The binder covered a largely helical surface, mixing basic side chains with hydrophobic patches, on the transcriptional repressor CTCF from Culex pipiens. The structures and binding changes described here were all computed, and none was measured.

Target sequence: MNNISYDCEQCDATFKVEKNLRNHIKFKHLNMRKIQCSQCEFATITKTRLVNHVRSIHSKERPFHCPFCNFNANTNTGYFIHFRRHKSSGEAKEYHIRCGYCQETFLKDAVFEKHILQEHPERAIKV

Starting minibinder, 94 residues: SSSEEKVFAHVDKYFHGIANLFDFGEFEAAAEAFYEVVKKALDKEIAVLIILGEFAGDNERLREFIERNAKKMAKMSKEELAEVLKEFWNIFFE

In silico complex, binder last:
């Protein structure tokens, strides 16, 4: 029996399939929470994705430095993929990031991002 | 490398769609979109690494999963990939 009605709580729309309600909310109401890039048309729902967008598209900064070679990356994903090579080769046992601005090392992306905000505020991405 | 940069650009064009399907609980559709993006990538293993890396962030269990499985996932059929993605997302929700 498909008598169930899936009603939007934010407007008058109703749907016979739950997926259609979820897509409706996504396209009609989610835009109210998007964070707009100030330098282009890109928008996203998380600050983290916006920061990574700005770093990859609008910045020449490459703050993720490898302590095992000369590789530098602009985003945590690009750096993670690179560092995987050192773990695969056996050269490294643990994930490490060297800060491109002061050469301190960190074991976690979150700690490194906080370090940039606190110790290198002029380098932090302005969103 | 240049080929890796092309794979990043390819994935970036489509990743938002995958992430939105996932965010709304459309896991089967997200897995199909994942497969289609990887299938068309210049380097399928790098495409898998990029997409899963964005989901994992700094989560160590998810990163270990990626390291164990990315090479295999790049070679999987659509049905096999959907099953492995269920495992990845179950860890994500723990």
């Amino acid at each position: 029996m498909n008598n169930i009605s899936y009603d939007c709580e934010q407007c008058d729309a109703t749907f016979k399939v739950e997926k259609n309600l979820r897509n409706h909310i996504k396209f009609k109401h989610l835009n109210m929470r998007k964070i707009q890039c100030s330098q282009c048309e890109f928008a996203t729902i998380t600050k983290t994705r916006l920061v990574n967008h700005v770093r990859s598209i609008h910045s020449k900064e490459r703050p993720f430095h490898c302590p095992f070679c000369n590789f530098n990356a602009n985003t945590n994903t690009g750096y993670f993929i690179h560092f995987r090579r050192h773990k695969s080769s056996g050269e490294a046992k643990e994930y490490h990031i060297r800060c491109g601005y002061c050469q301190e090392t960190f074991l976690k992306d979150a700690v490194f991002e906080k370090h940039i905000l606190q110790e290198h505020p002029e380098r932090a991405i302005k969103v | 490398s240049s080929s890796e940069e092309k794979v990043f650009a390819h994935v970036d064009k489509y990743f938002h769609g995958i992430a939105n399907l996932f965010d709304f609980g459309e896991f089967e559709a997200a897995a199909e979109a994942f497969y289609e993006v990887v299938k068309k990538a210049l380097d399928k293993e790098i495409a898998v690494l990029i997409i899963l890396g964005e989901f994992a962030g700094d989560n160590e269990r998810l990163r270990e999963f990626i390291e164990r499985n990315a090479k295999k996932m790049a070679k999987m059929s659509k049905e096999e990939l959907a099953e492995v993605l269920k495992e990845f997302w179950n860890i994500f929700f723990e």

In the starting model, the binder's Phe8, Leu49 and Ile50 gathered around target Ile81, and its Arg63 and Ile66 lay against target Phe80. Binder Glu4, Glu45, Glu67 and Arg63 formed salt bridges with target Arg85, Arg84, Lys87 and Asp109, respectively. Each variant was made from, and compared with, the best design so far, called the baseline.

## Variant 1: H10Y + N20Q

With H10Y + N20Q, predicted binding came out about equal to the baseline. Neither helix 1 position had a lasting target contact beforehand. The new Tyr10 still had none and Gln20 only grazed target Ala43, which probably explained the indifference. Neither mutation was kept.

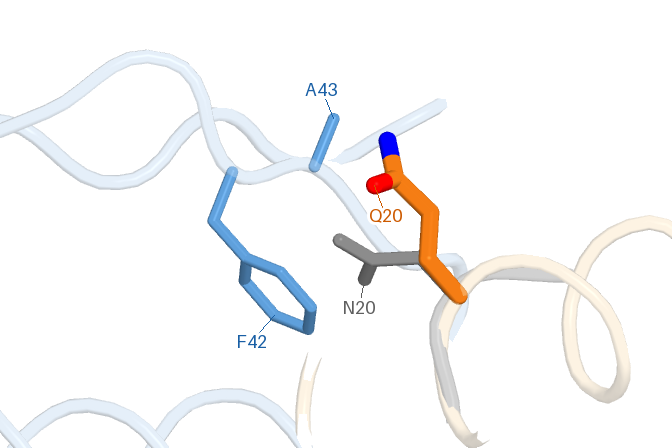
N20Q near target Phe42 and Ala43, with the old side chain gray, the new one orange and target residues blue. Each close-up shows one of several predicted models, with close polar atoms joined by dashes; some don't hold up in repeat predictions, and the text doesn't count them.

## Variant 2: F24Q + K72R

The F24Q + K72R variant was predicted to bind about as tightly as the baseline. Binder positions 24, in helix 1, and 72, in helix 4, did not consistently reach the target before or after, so in this pose there was apparently little to lose. The baseline stayed.

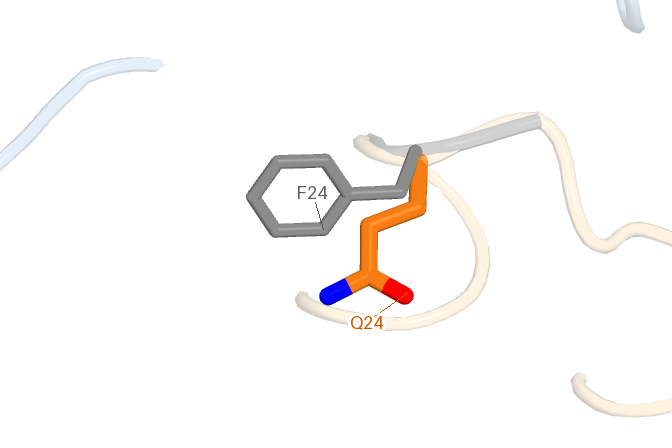
F24Q, with no target residue near enough to be drawn.

## Variant 3: R63N + E67Q

In the R63N + E67Q variant, the binder's modelled hold on the target was far weaker. From helix 4, Arg63 had rested on target Phe80 and paired with target Asp109, while Glu67 had paired with target Lys87. Neutral amides cannot form salt bridges, a plausible cause, but the variant could not be placed reliably and neither mutation was tested alone. Both were dropped.

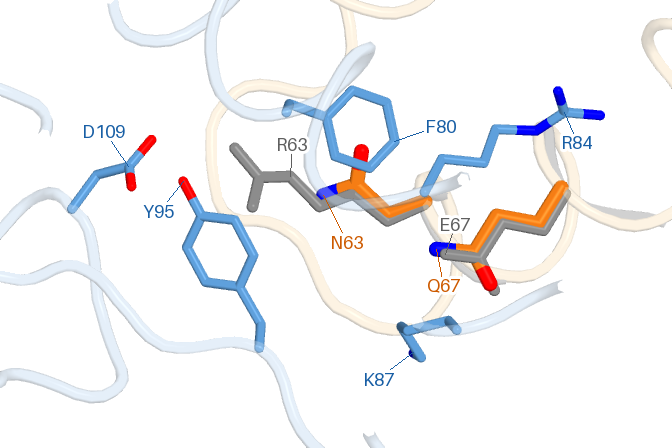
R63N + E67Q laid onto the earlier pose, with target Phe80, Arg84, Lys87, Tyr95 and Asp109.

## Variant 4: I50V + E54P

When I50V + E54P was introduced, predicted binding was weakened. In helix 3, Ile50 had touched target Ile81 and Glu54 had hydrogen-bonded to target Thr77. Valine has less reach and proline tends to break helices, so either could have hurt, though the new pose was too uncertain to tell. The pair was discarded.

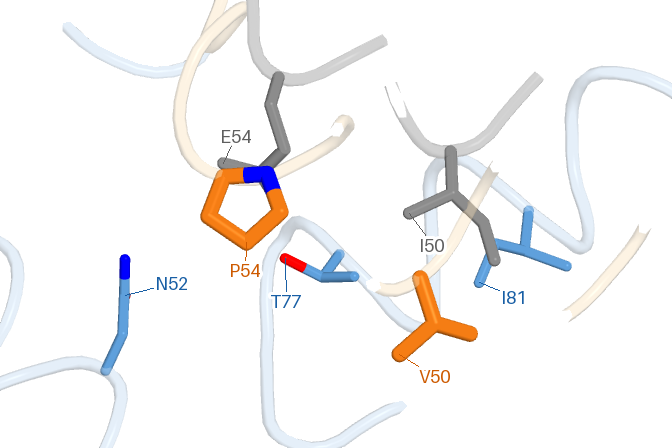
I50V + E54P beside target Asn52, Thr77 and Ile81.

## Variant 5: E26D + E67R

With E26D + E67R, computed binding came out weaker, and the baseline stood. The binder's loop residue Glu26 had no regular partner, whereas E67R reversed a charge that had been paired with target Lys87. Repulsion there was a reasonable guess, but no dependable pose was available to support it.

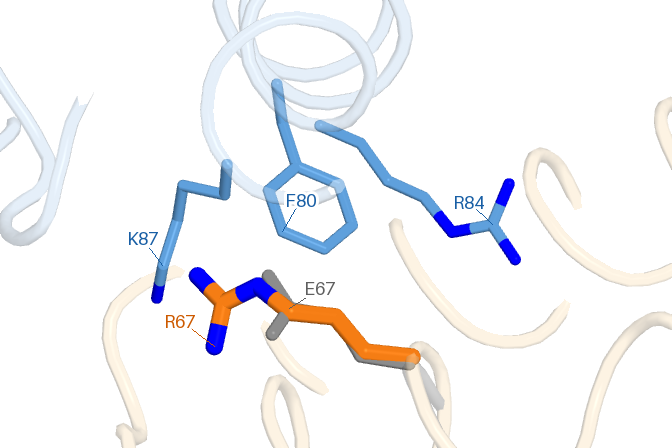
E67R laid onto the earlier pose, near target Phe80, Arg84 and Lys87.

## Variant 6: F15I + E26L

The F15I + E26L variant was expected to bind about as tightly as the baseline and was not kept. In helix 1, Ile15 lost the contact that phenylalanine had made with target Arg49, while Leu26 in the loop found target Asn23. The pose shifted, and binder Glu54 stopped packing against target Thr77. Gains and losses may have cancelled.

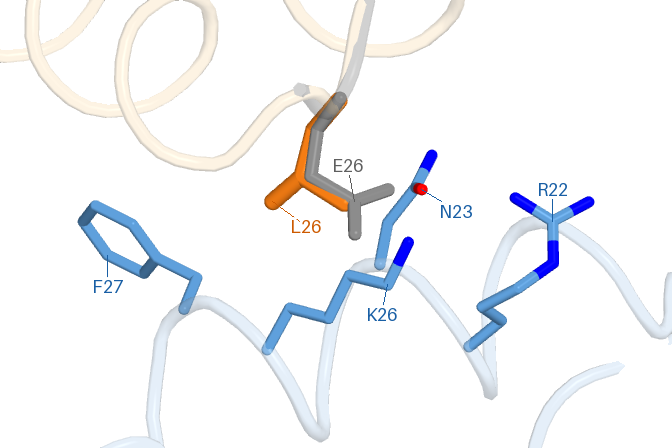
E26L with target Arg22, Asn23, Lys26 and Phe27.

## Variant 7: E54Q + F55L

In the E54Q + F55L variant, the predicted hold was far stronger, and this became the baseline. In helix 3, Gln54 stayed against target Thr77 without the glutamate's hydrogen bond. Phe55 had lacked a stable contact, but Leu55 made a backbone hydrogen bond with target Arg49.

The binder also shifted: its Asn20 hydrogen-bonded to target Lys34, its Asp23 met target Ile45, and its Gly53 gained a backbone hydrogen bond with target Thr77. Removing a charge and a bulky ring may have let the helix seat better, though neither mutation could be credited separately.

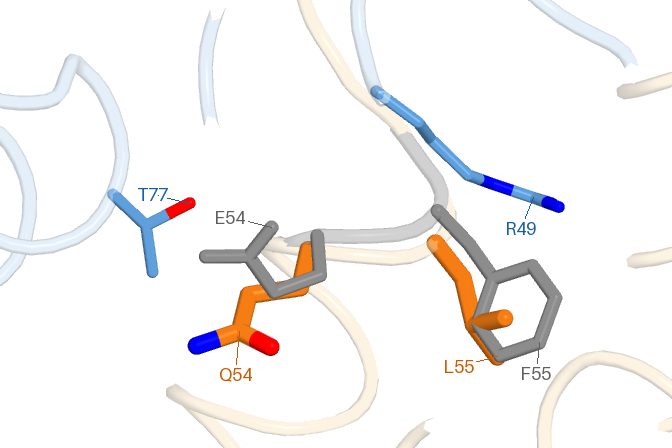
E54Q + F55L with target Arg49 and Thr77.

## Variant 8: F8I

When F8I was introduced, modelled binding was weakened. Phe8 had stretched from helix 1 across target Thr77, Gly78 and Ile81, and isoleucine held none of these contacts. Binder Ile46 now leaned on target Ile81, apparently without making up for the ring's reach and flat face. Phe8 stayed.

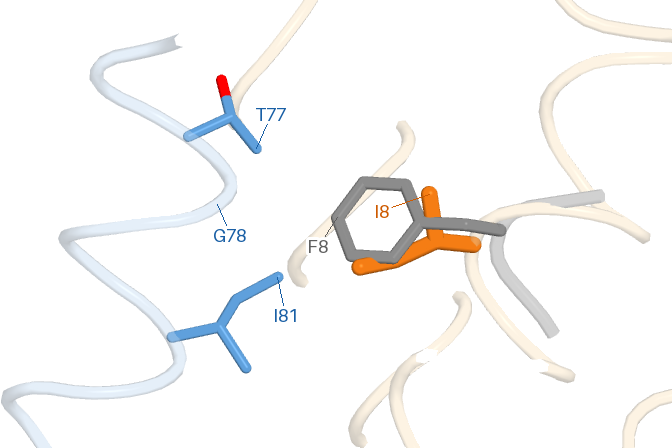
F8I beside target Thr77, Gly78 and Ile81.

## Variant 9: N20D + D23F

With N20D + D23F, predicted binding came out far weaker. In helix 1, Asp20 lost the hydrogen bond to target Lys34. Asp23 had touched target Ile45 and formed a salt bridge with target Arg49, whereas Phe23 lay on target Phe27. Binder Leu55 also lost its backbone bond with that arginine. Aromatic packing seemed a poor exchange for these polar links, and the pair was dropped.

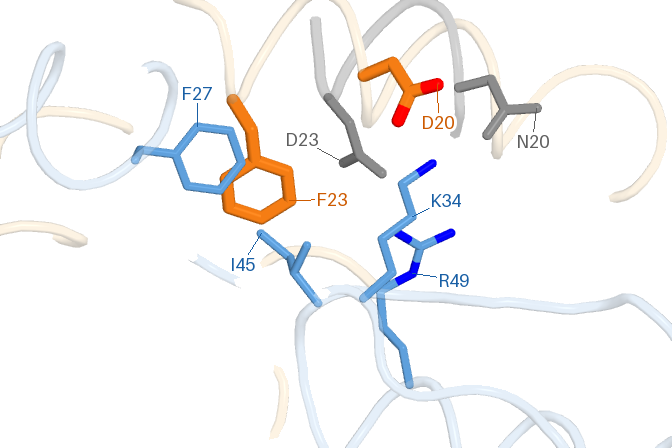
N20D + D23F with target Phe27, Lys34, Ile45 and Arg49.

## Variant 10: G57E + R63V

The G57E + R63V variant was predicted to bind far less tightly and was set aside. The binder's loop residue Gly57 had made a backbone hydrogen bond with target Asn76. Glu57 instead engaged target Thr46, Thr48 and Arg49, forming a salt bridge with the last. Val63 lost the arginine's contacts with target Phe80 and Asp109, and as the pose moved, binder Phe8 left target Thr77 and Ile81. The new contacts apparently could not replace the old anchors.

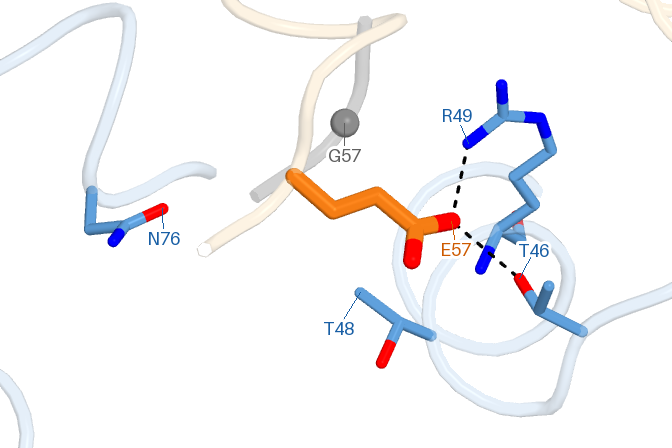
G57E among target Thr46, Thr48, Arg49 and Asn76.

## Variant 11: G57Q + R63V

In the G57Q + R63V variant, the computed hold was far weaker, leaving the baseline in place. Gln57 likewise traded target Asn76 for target Thr46, Thr48 and Arg49. Val63 touched target Phe80 this time but could not pair with target Asp109. Since neutral glutamine also fared badly, charge at binder position 57 was unlikely to be the whole problem. Losing the glycine, the arginine or both could explain the two results.

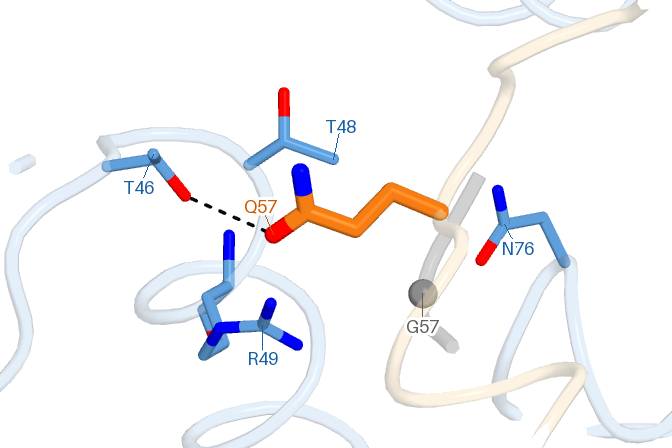
G57Q among target Thr46, Thr48, Arg49 and Asn76.

## Variant 12: I46E + L49F

When I46E + L49F was introduced into helix 3, predicted binding was greatly weakened. Ile46 had only brushed target Ile81, and Glu46 formed salt bridges with target Arg84 and Arg85. However, Phe49 kept the leucine's contact with target Arg84 while losing target Ile81. Binder Glu45 lost its own salt bridge, and binder Gly57 its backbone bond. The added acid may have merely competed with its neighbour while hydrophobic cover thinned. Neither mutation was kept.

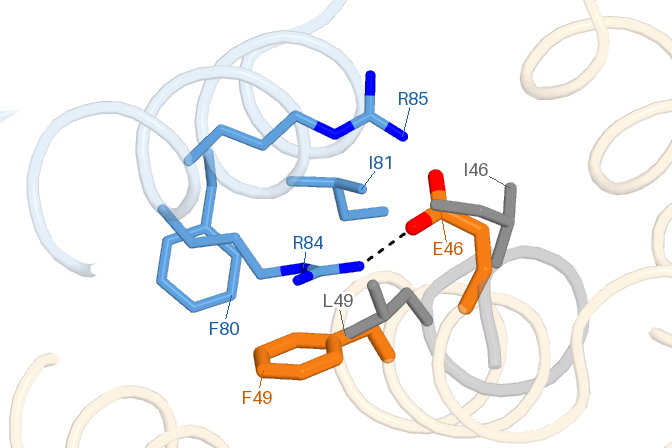
I46E + L49F with target Phe80, Ile81, Arg84 and Arg85.

## Variant 13: D23V + L55E

With D23V + L55E, modelled binding came out far weaker, and the pair was rejected. Binder position 23 moved from target Ile45 and Arg49 to target Phe27, while Glu55 made a salt bridge with that arginine in place of the backbone bond. Binder Asn20 and Phe93 lost target Lys34 and Ile45, respectively. The resemblance to variant 9 suggested that binder Asp23 mattered, although it was never changed alone.

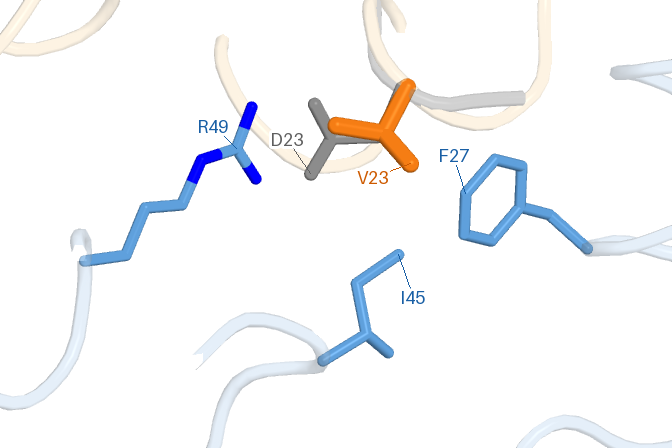
D23V near target Phe27, Ile45 and Arg49.

## Variant 14: I50Y

The I50Y variant was predicted to bind more tightly and became the baseline. Ile50 had scarcely reached target Thr77 and Ile81 from helix 3, whereas tyrosine settled against both, probably filling spare room. Binder Gln54 gained hydrogen bonds to target Asn52 and Thr77, and binder Glu5 paired with target Arg62. In exchange, binder Phe8 lost target Thr77 and binder Asp58 lost target Asp109.

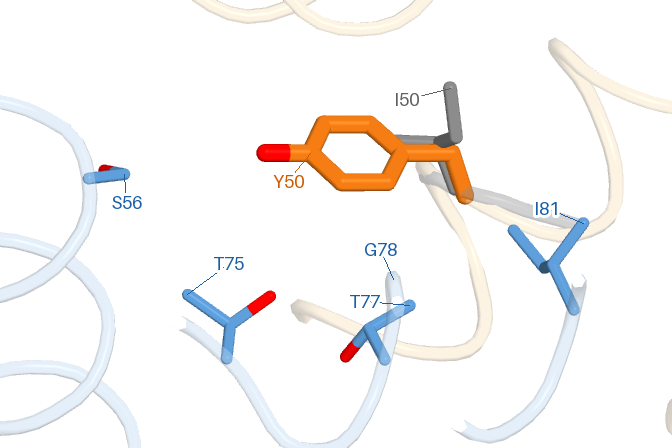
I50Y with target Ser56, Thr75, Thr77, Gly78 and Ile81.

## Variant 15: G25S

In the G25S variant, the expected hold was weaker. Gly25, in a binder loop, had no persistent target contact. Serine reached target Phe15 and His24, but binder Gln54 lost its hydrogen bonds to target Asn52 and Thr77. The local contacts did not explain that distant loss; perhaps the loop needed glycine's flexibility. Gly25 was retained.

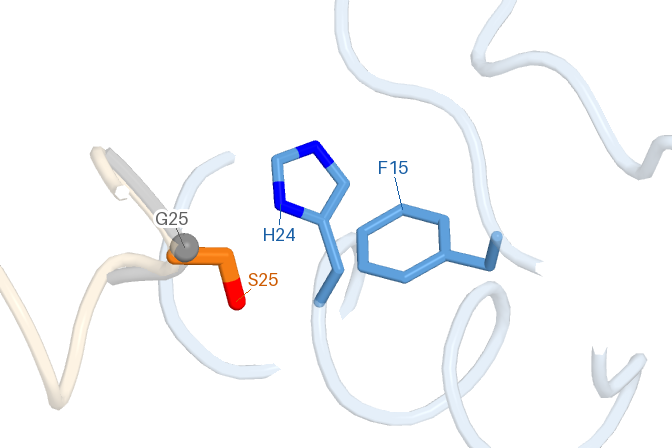
G25S beside target Phe15 and His24.

## Variant 16: K86E + W89Y

When K86E + W89Y was introduced into helix 5, predicted binding was improved, and both mutations were kept. Lys86 had no consistent partner, and Glu86 only skimmed target Val17 and Asn20. Trp89 had lain against target Asn23, whereas Tyr89 hydrogen-bonded to it and rested on target Asn20. Binder Phe24 and Glu26 also engaged target His24, and binder Gln54 added a backbone bond with target Thr77. Tyrosine may have suited this polar patch, but the charge reversal could have contributed too.

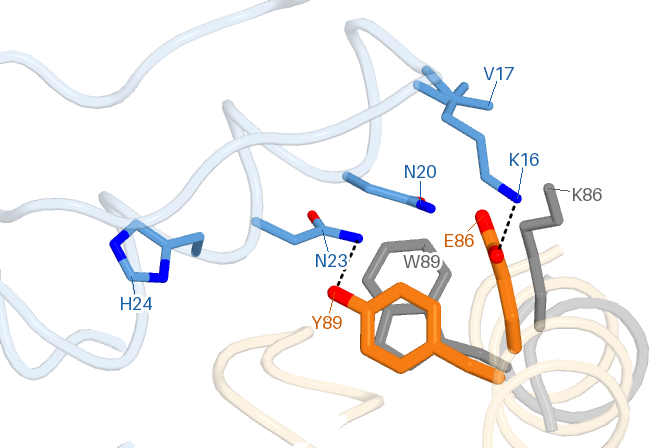
K86E + W89Y with target Lys16, Val17, Asn20, Asn23 and His24.

## What the predictions favored

The best design overall was variant 16, carrying I50Y + E54Q + F55L + K86E + W89Y. Its predicted binding was far stronger than the starting design's, and its interface was modelled with confidence.

Final sequence: SSSEEKVFAHVDKYFHGIANLFDFGEFEAAAEAFYEVVKKALDKEIAVLYILGQLAGDNERLREFIERNAKKMAKMSKEELAEVLEEFYNIFFE

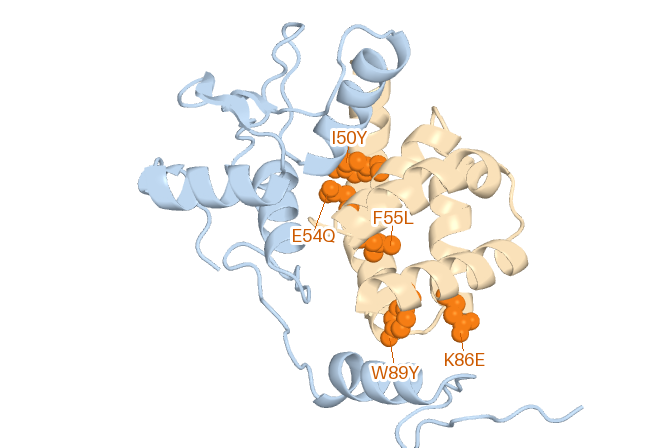
The final complex, with the target pale blue, the binder pale orange and side chains that differ from the start as orange spheres.

The predictions favored hydrophobic cover over target Ile81, supplied by aromatic rings at binder positions 8 and 50 and leucine at 49. The rings had the clearest support, since each position was changed alone. Nearby, the binder did best with Gln54 and Leu55 together, hydrogen-bonding to target Asn52, Thr77 and Arg49 through side chain and backbone.

Paired mutations suggested keeping an acid at binder position 23 for target Arg49, glycine at 57 for target Asn76, and arginine at 63 for target Phe80 and Asp109. They also supported binder Glu67, and binder Glu86 with Tyr89 facing target Asn20 and Asn23.

The models disfavored variants that replaced the binder's loop glycines at 25 or 57, put proline in helix 3, or neutralized or reversed the charges at 63 and 67. New salt bridges to the target's arginines did not rescue predicted binding when established packing and hydrogen bonds were lost along the way.